Researcher: A tyrosine at the start of a short helix, with lysine and arginine side chains nearby, marks this site on an EVE domain-containing protein from Thermotogae.

The target sequence is: MRIAKSRSWEAFRTGREHGVWGCNRKRYGNWKPGERLVFFIENNGVAICEITGEQFESDEIIWEDNLFPNRIKFSCSNVLEGKSGAELQASIKKILREGYGPTYGTLILFGTEIPEELEKKIEELI

The starting minibinder, 66 residues long, is: NIFSKEQLRPVRDFMKERFGVDSINDATPEQIQETLQWVYDEFLYDKNDPEDREHALMVLRSLKAQ

Predicted starting complex, target first:
């Protein structure tokens, strides 16, 4: 299981329409097809997704304000918004804080795989 | 110091690339505020969550201690 974040619903929906996500850092190198990908979208969204391809680089313009050349392919089975999205995001964050402590915010910087015991707890909610 | 040097390195890389600043102790108040916003943008912290705000500020304090 991997965690990703989008600062905006617009950026997330644009990426989902193209089936790719991107960043400016090399963070997806150990990500494998078939792994669960959970997105946090703003403070009120959770997307339940699967990685569908290995990391690649691209200069294709997808997002208006940044290239984000380091790419990963994904598809989503469920996207929760509003109150239910916010509640699920808060519940997953609680699990991450309990397992990692206050440094949990660094998880997405390195594309870190979630430990199996935390992944099991998160899978029970989603 | 709850953050490792490895965890803080992306924040240092950002300050170097964006401002040409090697140490947060050489950053202006405006540069520090932009760095904090970058932490909210790139880390899993939410600026609307009081606990996450405290931990994001700990990133900056950990940078000053180094």
């Amino acid at each position: 299981m991997r965690i990703a974040k989008s600062r905006s619903w617009e950026a997330f929906r644009t990426g989902r329409e193209h089936g790719v996500w991107g960043c400016n850092r090399k963070r997806y190198g150990n990500w494998k097809p078939g792994e669960r990908l959970v997105f946090f979208i703003e403070n009120n969204g959770v997307a339940i997704c699967e990685i569908t391809g290995e990391q690649f680089e691209s200069d294709e313009i997808i997002w208006e304000d940044n290239l984000f050349p380091n790419r990963i392919k994904f598809s989503c089975s469920n996207v929760l918004e509003g109150k239910s999205g916010a509640e699920l995001q808060a519940s997953i964050k609680k699990i991450l804080r309990e397992g990692y402590g206050p440094t949990y915010g660094t998880l997405i910087l390195f594309g870190t795989e979630i430990p199996e015991e935390l992944e099991k707890k998160i899978e029970e909610l989603i | 110091n709850i953050f490792s040097k490895e965890q803080l390195r992306p924040v240092r890389d950002f300050m170097k690339e964006r401002f040409g600043v090697d140490s947060i102790n050489d950053a202006t108040p405006e540069q520090i505020q932009e760095t904090l916003q970058w932490v909210y943008d790139e880390f899993l912290y939410d600026k609307n969550d009081p606990e996450d705000r405290e931990h994001a500020l700990m990133v900056l304090r950990s940078l000053k201690a180094q």

How is each mutant judged?

Modeller: Against the incumbent, the best design so far. All structures and effects on binding are computed, not measured.

Researcher: Binder loop residue Asp49 forms salt bridges with target Lys93 and Arg97. What does p.Asp49Glu do?

Modeller: It is predicted to be beneficial and becomes the incumbent. Glu49 only grazes Arg97, and two salt bridges elsewhere disappear, but binder Asp41 and Leu44 gain backbone hydrogen bonds to target Lys5 and Lys93. The loop may settle better.

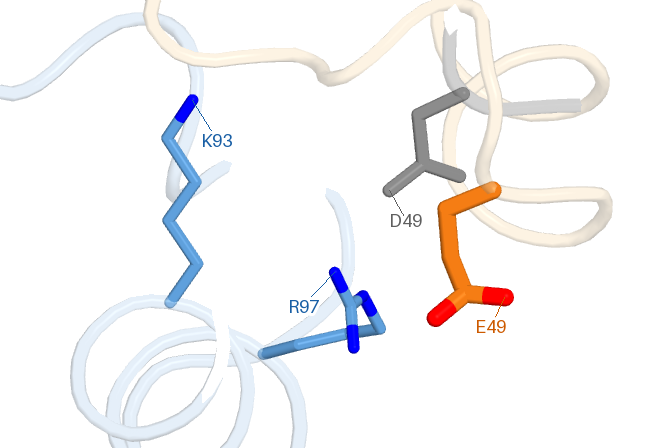
The p.Asp49Glu substitution, with the old side chain gray, the new one orange, and target Lys93 and Arg97 blue. These views use one predicted model apiece and draw its polar contacts as dashes; the description keeps to bonds found in a majority of the models.

Researcher: Next, p.Lys47Glu comes with p.His55Tyr. Loop residue Lys47 has no lasting partner, while His55, in helix 3, rests against target Pro102.

Modeller: The modelled interface improves, and both are carried forward. Glu47 finds no lasting partner here either, whereas Tyr55 reaches target Arg97, Pro102 and Tyr104. The larger ring plausibly helps, though neither substitution is tested alone.

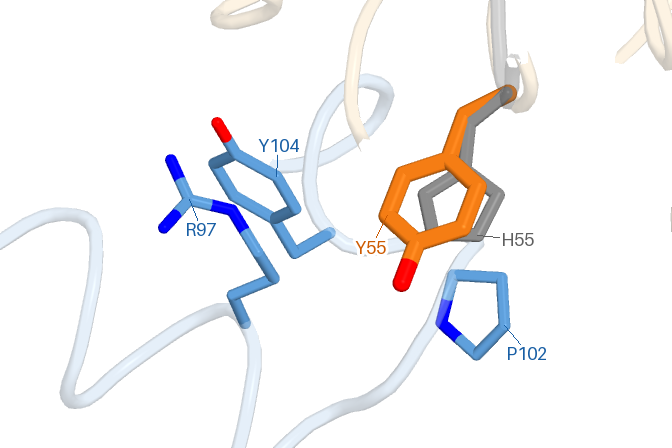
The p.His55Tyr substitution beside target Arg97, Pro102 and Tyr104.

Researcher: What about p.Phe3Val with p.Gln7His? Phe3, in the opening loop, lies against target Thr103 and Thr106, and Gln7, in helix 1, also meets Thr106.

Modeller: The calculation strongly disfavors the pair, and the binder has no reliable placement. Losing the ring over the threonines could matter, but so could the histidine.

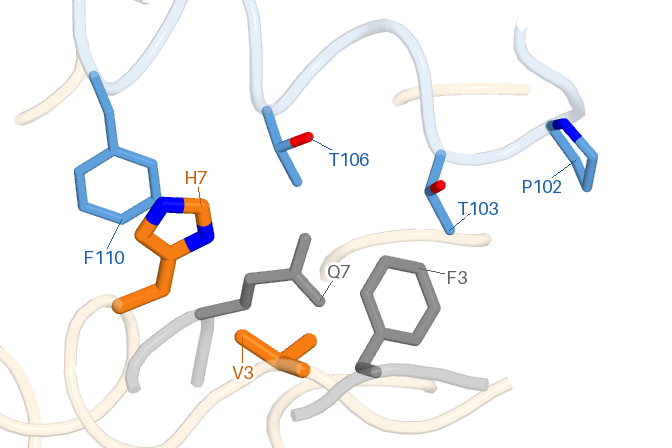
Binder p.Phe3Val and p.Gln7His with target Pro102, Thr103, Thr106 and Phe110.

Researcher: Binder Phe43, in helix 2, covers target Gly105, Thr106 and Leu109 and has a backbone hydrogen bond to Lys5. How does p.Phe43Asn fare?

Modeller: It is predicted to be highly deleterious, with no dependable binding mode. A small polar amide is probably poor cover for this largely nonpolar patch.

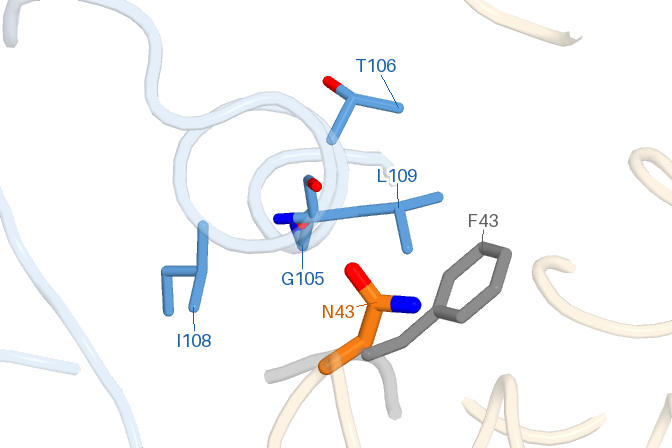
The p.Phe43Asn substitution near target Gly105, Thr106, Ile108 and Leu109.

Researcher: And p.Pro10Gln? This helix 1 proline sits against target Arg25 and Phe110.

Modeller: The modelled interface deteriorates sharply, leaving the binder's position uncertain. The compact nonpolar ring likely suits Phe110 better than a flexible polar chain does.

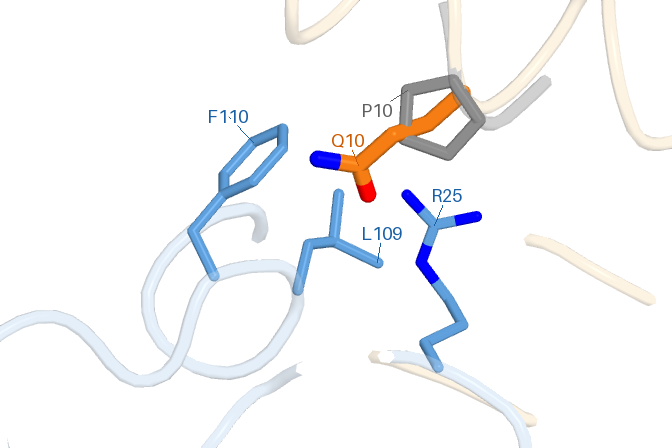
Binder p.Pro10Gln, laid onto the earlier design's pose, with target Arg25, Leu109 and Phe110.

Researcher: Binder loop residue Leu44 contacts target Ile3, Phe40, Tyr104, Gly105, Leu107 and Ile108, with backbone hydrogen bonds to Lys93 and Gly105. What follows from p.Leu44Gly?

Modeller: The calculation favors it, making it the incumbent. Gly44 keeps only the Lys93 bond, and its neighbors lose backbone bonds to target Lys5. However, binder Pro10 and Trp38 now reach target Leu109, and binder Glu42 pairs with target Arg25. Removing bulk may let the helices seat differently.

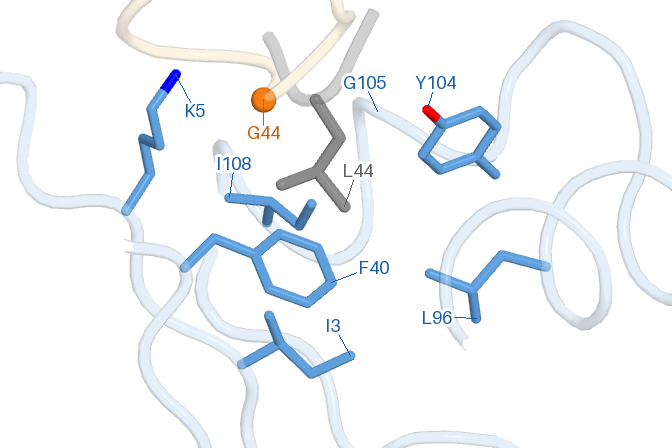
The p.Leu44Gly substitution among target Ile3, Lys5, Phe40, Tyr104, Gly105 and Ile108.

Researcher: Consider p.Phe3Thr with p.Phe43Ser. Phe3 touches target Thr103 and Thr106, and Phe43 now touches Gly105 and Leu109.

Modeller: Together they are predicted to be strongly deleterious. Thr3 holds no stable contact, and Ser43 retains only Gly105. Small hydroxyl side chains apparently cannot replace the rings, though each one's share is unknown.

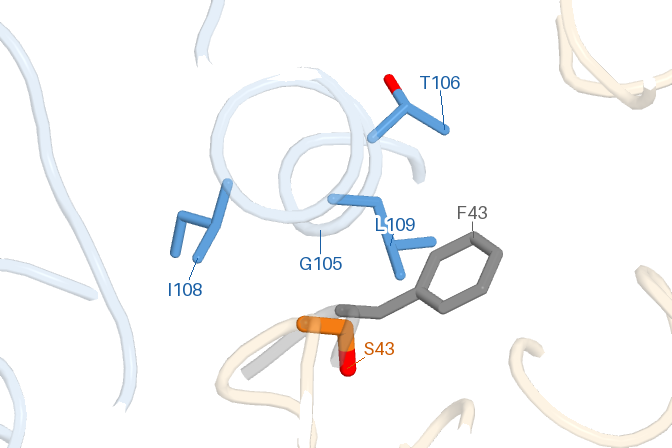
Binder p.Phe43Ser with target Gly105, Thr106, Ile108 and Leu109.

Researcher: Binder Gln7 now lies against target Thr106 and Phe110. What of p.Gln7Leu?

Modeller: The prediction is neutral, so the incumbent stays. Leu7 keeps Thr106 but not Phe110, and binder Pro10 leaves target Arg25. The amide seems dispensable.

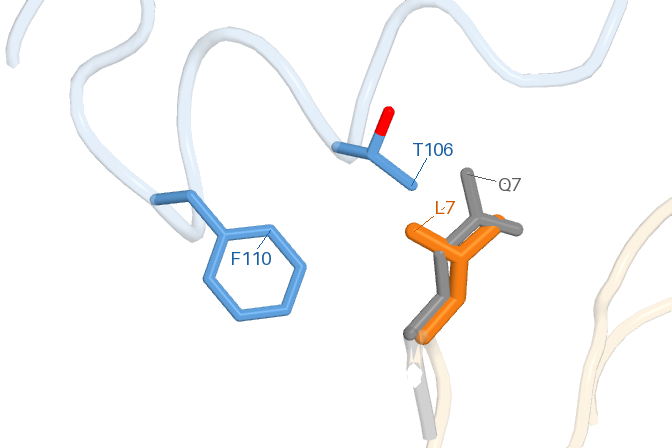
The p.Gln7Leu substitution beside target Thr106 and Phe110.

Researcher: Suppose p.Gln7Leu, at that same spot, comes with p.Gly44Val. Gly44 has just its backbone bond to target Lys93.

Modeller: That mutant is heavily disfavored by the calculation and yields no trustworthy complex. Since Leu7 alone is neutral, valine is the likely cause. Branching next to the backbone may strain this loop.

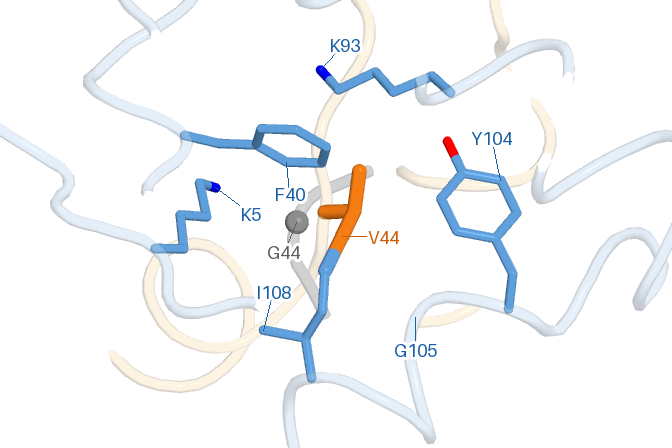
Binder p.Gly44Val among target Lys5, Phe40, Lys93, Tyr104, Gly105 and Ile108.

Researcher: What about p.Phe43Met with p.Gly44Ala, changing the ring on target Gly105 and Leu109 and the glycine bonded to Lys93?

Modeller: The modelled interface is about as good as before, and neither is kept. Met43 covers target Gly105, Thr106 and Leu109, while Ala44 retains the bond and adds target Lys5, Phe40 and Ile108. Both seem tolerated, although opposing effects could cancel.

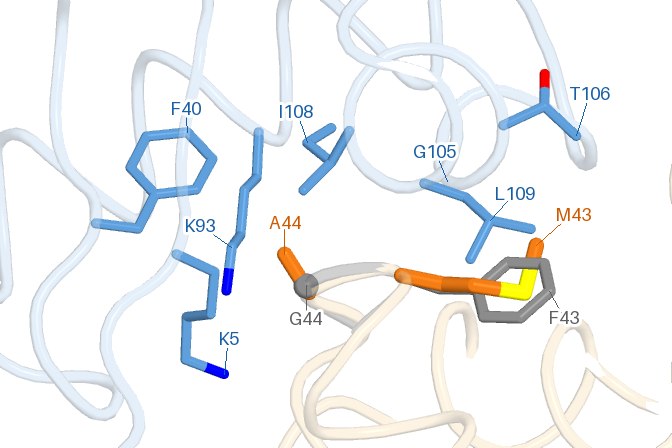
Binder p.Phe43Met and p.Gly44Ala with target Lys5, Phe40, Lys93, Gly105, Thr106, Ile108 and Leu109.

Researcher: And p.Phe43Leu with p.Tyr55Gln? Phe43 has those same partners, and Tyr55 spans target Arg97, Pro102 and Tyr104.

Modeller: This pair is predicted to be deleterious. Leu43 preserves the Gly105 and Leu109 contacts, but Gln55 reaches only Pro102. That points toward the lost tyrosine ring without clearing the leucine.

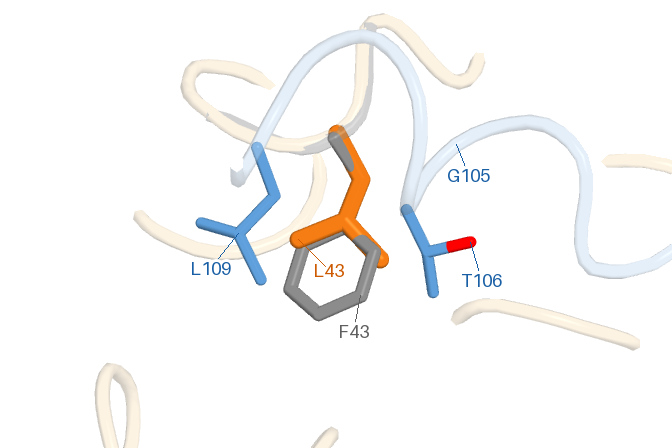
The p.Phe43Leu substitution near target Gly105, Thr106 and Leu109.

Researcher: Ile2, in the binder's opening loop, leans on target Pro102 and Thr103. Does p.Ile2Val matter?

Modeller: It is computed to be neutral, and Ile2 stays. Val2 merely brushes both partners, while binder Met58 gains contact with Pro102, perhaps compensating.

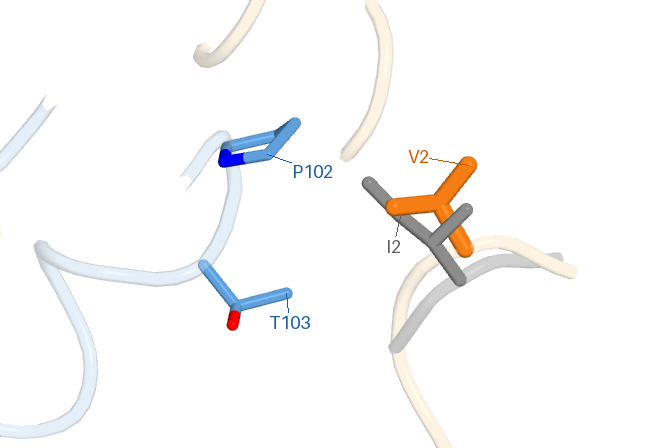
Binder p.Ile2Val beside target Pro102 and Thr103.

Researcher: Binder loop residue Asp46 touches target Asn43 and hydrogen bonds to it. How does p.Asp46Gln do?

Modeller: The modelled interface deteriorates severely, and no convincing placement emerges. Glutamine both removes the charge and lengthens the side chain, and the extra reach may spoil a close polar fit.

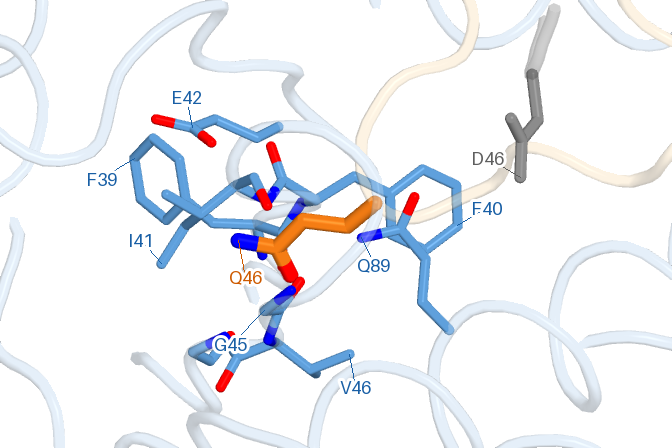
Binder p.Asp46Gln, laid onto the earlier design's pose, with target Phe39, Phe40, Ile41, Glu42 and Gln89.

Researcher: Take p.Gln7Asp with p.Glu51Pro. Gln7 meets target Thr106 and Phe110, while Glu51, in helix 3, lies along target Arg97 in a salt bridge.

Modeller: The calculation strongly disfavors them and cannot place the binder reliably. Proline cannot form that bridge and may disturb the helix, while aspartate puts charge near a nonpolar ring. Either could be responsible.

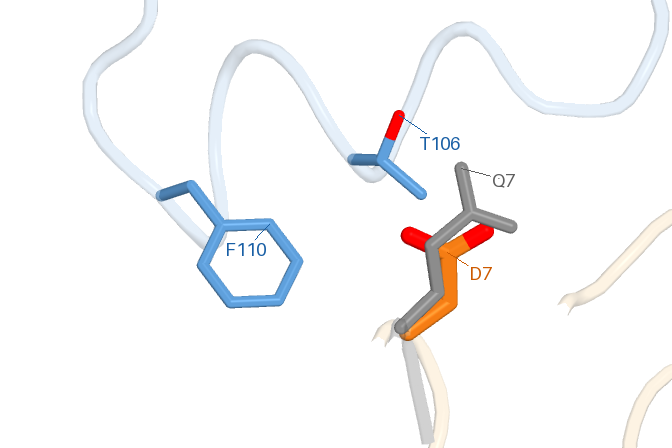
Binder p.Gln7Asp, laid onto the earlier design's pose, with target Thr106 and Phe110.

Researcher: Back at Asp46 and its bond to target Asn43, what does p.Asp46Asn do?

Modeller: It is predicted to be neutral and is not adopted. Asn46 keeps both the contact and the hydrogen bond. Set beside glutamine, this suggests that length matters more here than charge.

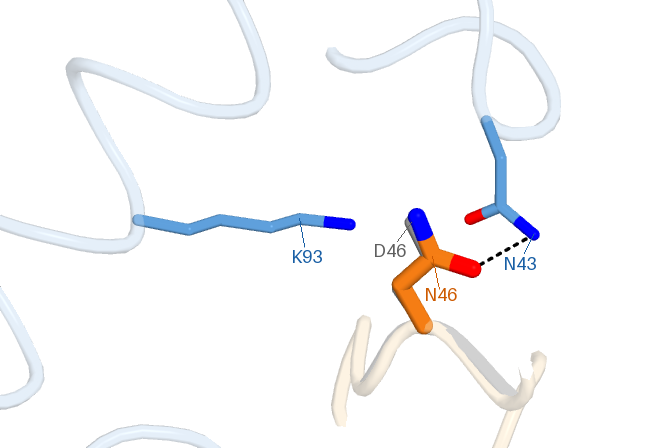
The p.Asp46Asn substitution with target Asn43 and Lys93.

Researcher: Binder Pro10 now nestles against target Arg25, Leu109 and Phe110. What about p.Pro10Met?

Modeller: It is disfavored by the calculation. Met10 keeps the same partners, binder Glu6 gains target Phe110, and binder Trp38 loses target Leu109. These contacts hardly explain the result, so proline's shape or rigidity may be what counts.

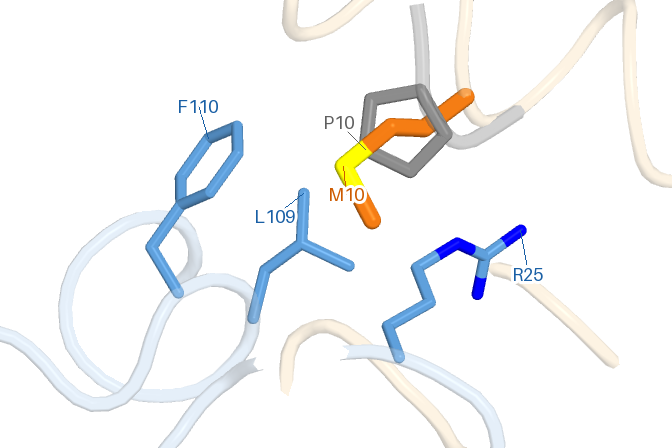
Binder p.Pro10Met beside target Arg25, Leu109 and Phe110.

Researcher: How about p.Gly44Glu with p.Glu51Lys? Gly44 bonds to target Lys93, and Glu51 pairs with target Arg97.

Modeller: The modelled interface deteriorates. Glu44 adds a salt bridge to Lys93 and contacts with target Lys5, Phe40 and Ile108, while Lys51 touches Arg97 without a bridge. Like charges meeting at position 51, or bulk at 44, may outweigh the gains.

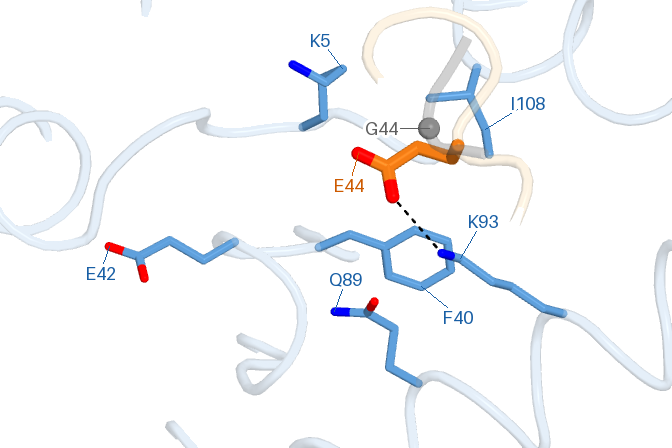
Binder p.Gly44Glu among target Lys5, Phe40, Lys93 and Ile108.

Researcher: And p.Phe3Lys with p.Tyr55Phe? Phe3 covers target Thr103 and Thr106, and Tyr55 covers Arg97, Pro102 and Tyr104.

Modeller: The predicted effect is highly deleterious. Lys3 has no settled partner, and binder Ile2 and Gln7 lose contacts too. Phe55 meets only target Pro102 and Thr103. The binder's amino-terminal segment may be lifting away, though the missing hydroxyl could also contribute.

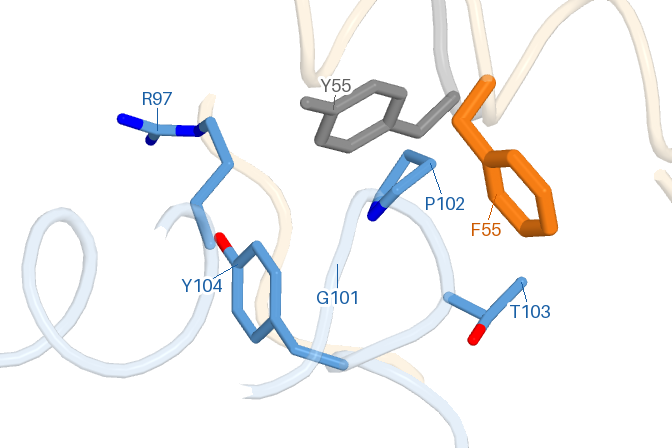
Binder p.Tyr55Phe with target Arg97, Gly101, Pro102, Thr103 and Tyr104.

Researcher: Which design is best overall?

Modeller: The one carrying p.Leu44Gly, p.Lys47Glu, p.Asp49Glu and p.His55Tyr. The calculation strongly favors it over the start and predicts its interface with confidence.

Its sequence is: NIFSKEQLRPVRDFMKERFGVDSINDATPEQIQETLQWVYDEFGYDENEPEDREYALMVLRSLKAQ

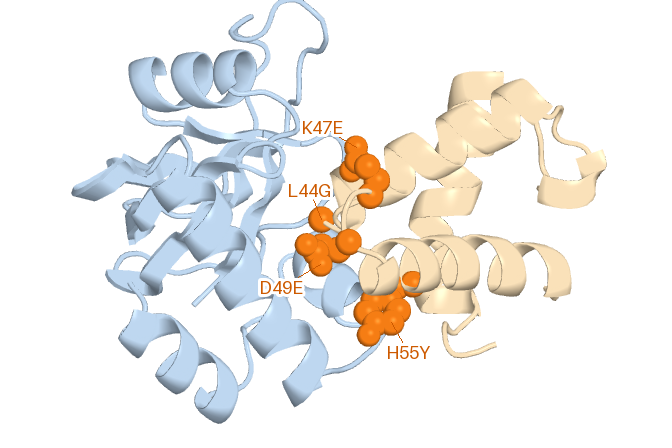
The whole final complex, with the target pale blue, the binder pale orange, and side chains that differ from the start as orange spheres.

Researcher: What does this target want from a binder?

Modeller: The predictions favor nonpolar cover along target Pro102 to Phe110: binder Phe3 over the threonines, compact Pro10 against Leu109 and Phe110, and a large hydrophobic residue at 43, where methionine may also serve. They favor binder Tyr55 across target Arg97, Pro102 and Tyr104, with acidic Glu51 and Asp52 pairing with that arginine. The evidence for positions 3, 51 and 55 comes only from paired substitutions. Asp52 is never varied, nor is binder Tyr45, which hydrogen bonds to the target backbone.

In the binder's central loop, the predictions favor glycine or perhaps alanine at 44, a short aspartate or asparagine at 46, and glutamate over aspartate at 49. Valine at 2 and leucine at 7 are tolerated. The calculation argues against polar replacements at 3, 10 and 43, bulky or branched residues at 44, and extra length at 46. Added contacts alone do not ensure better predicted binding.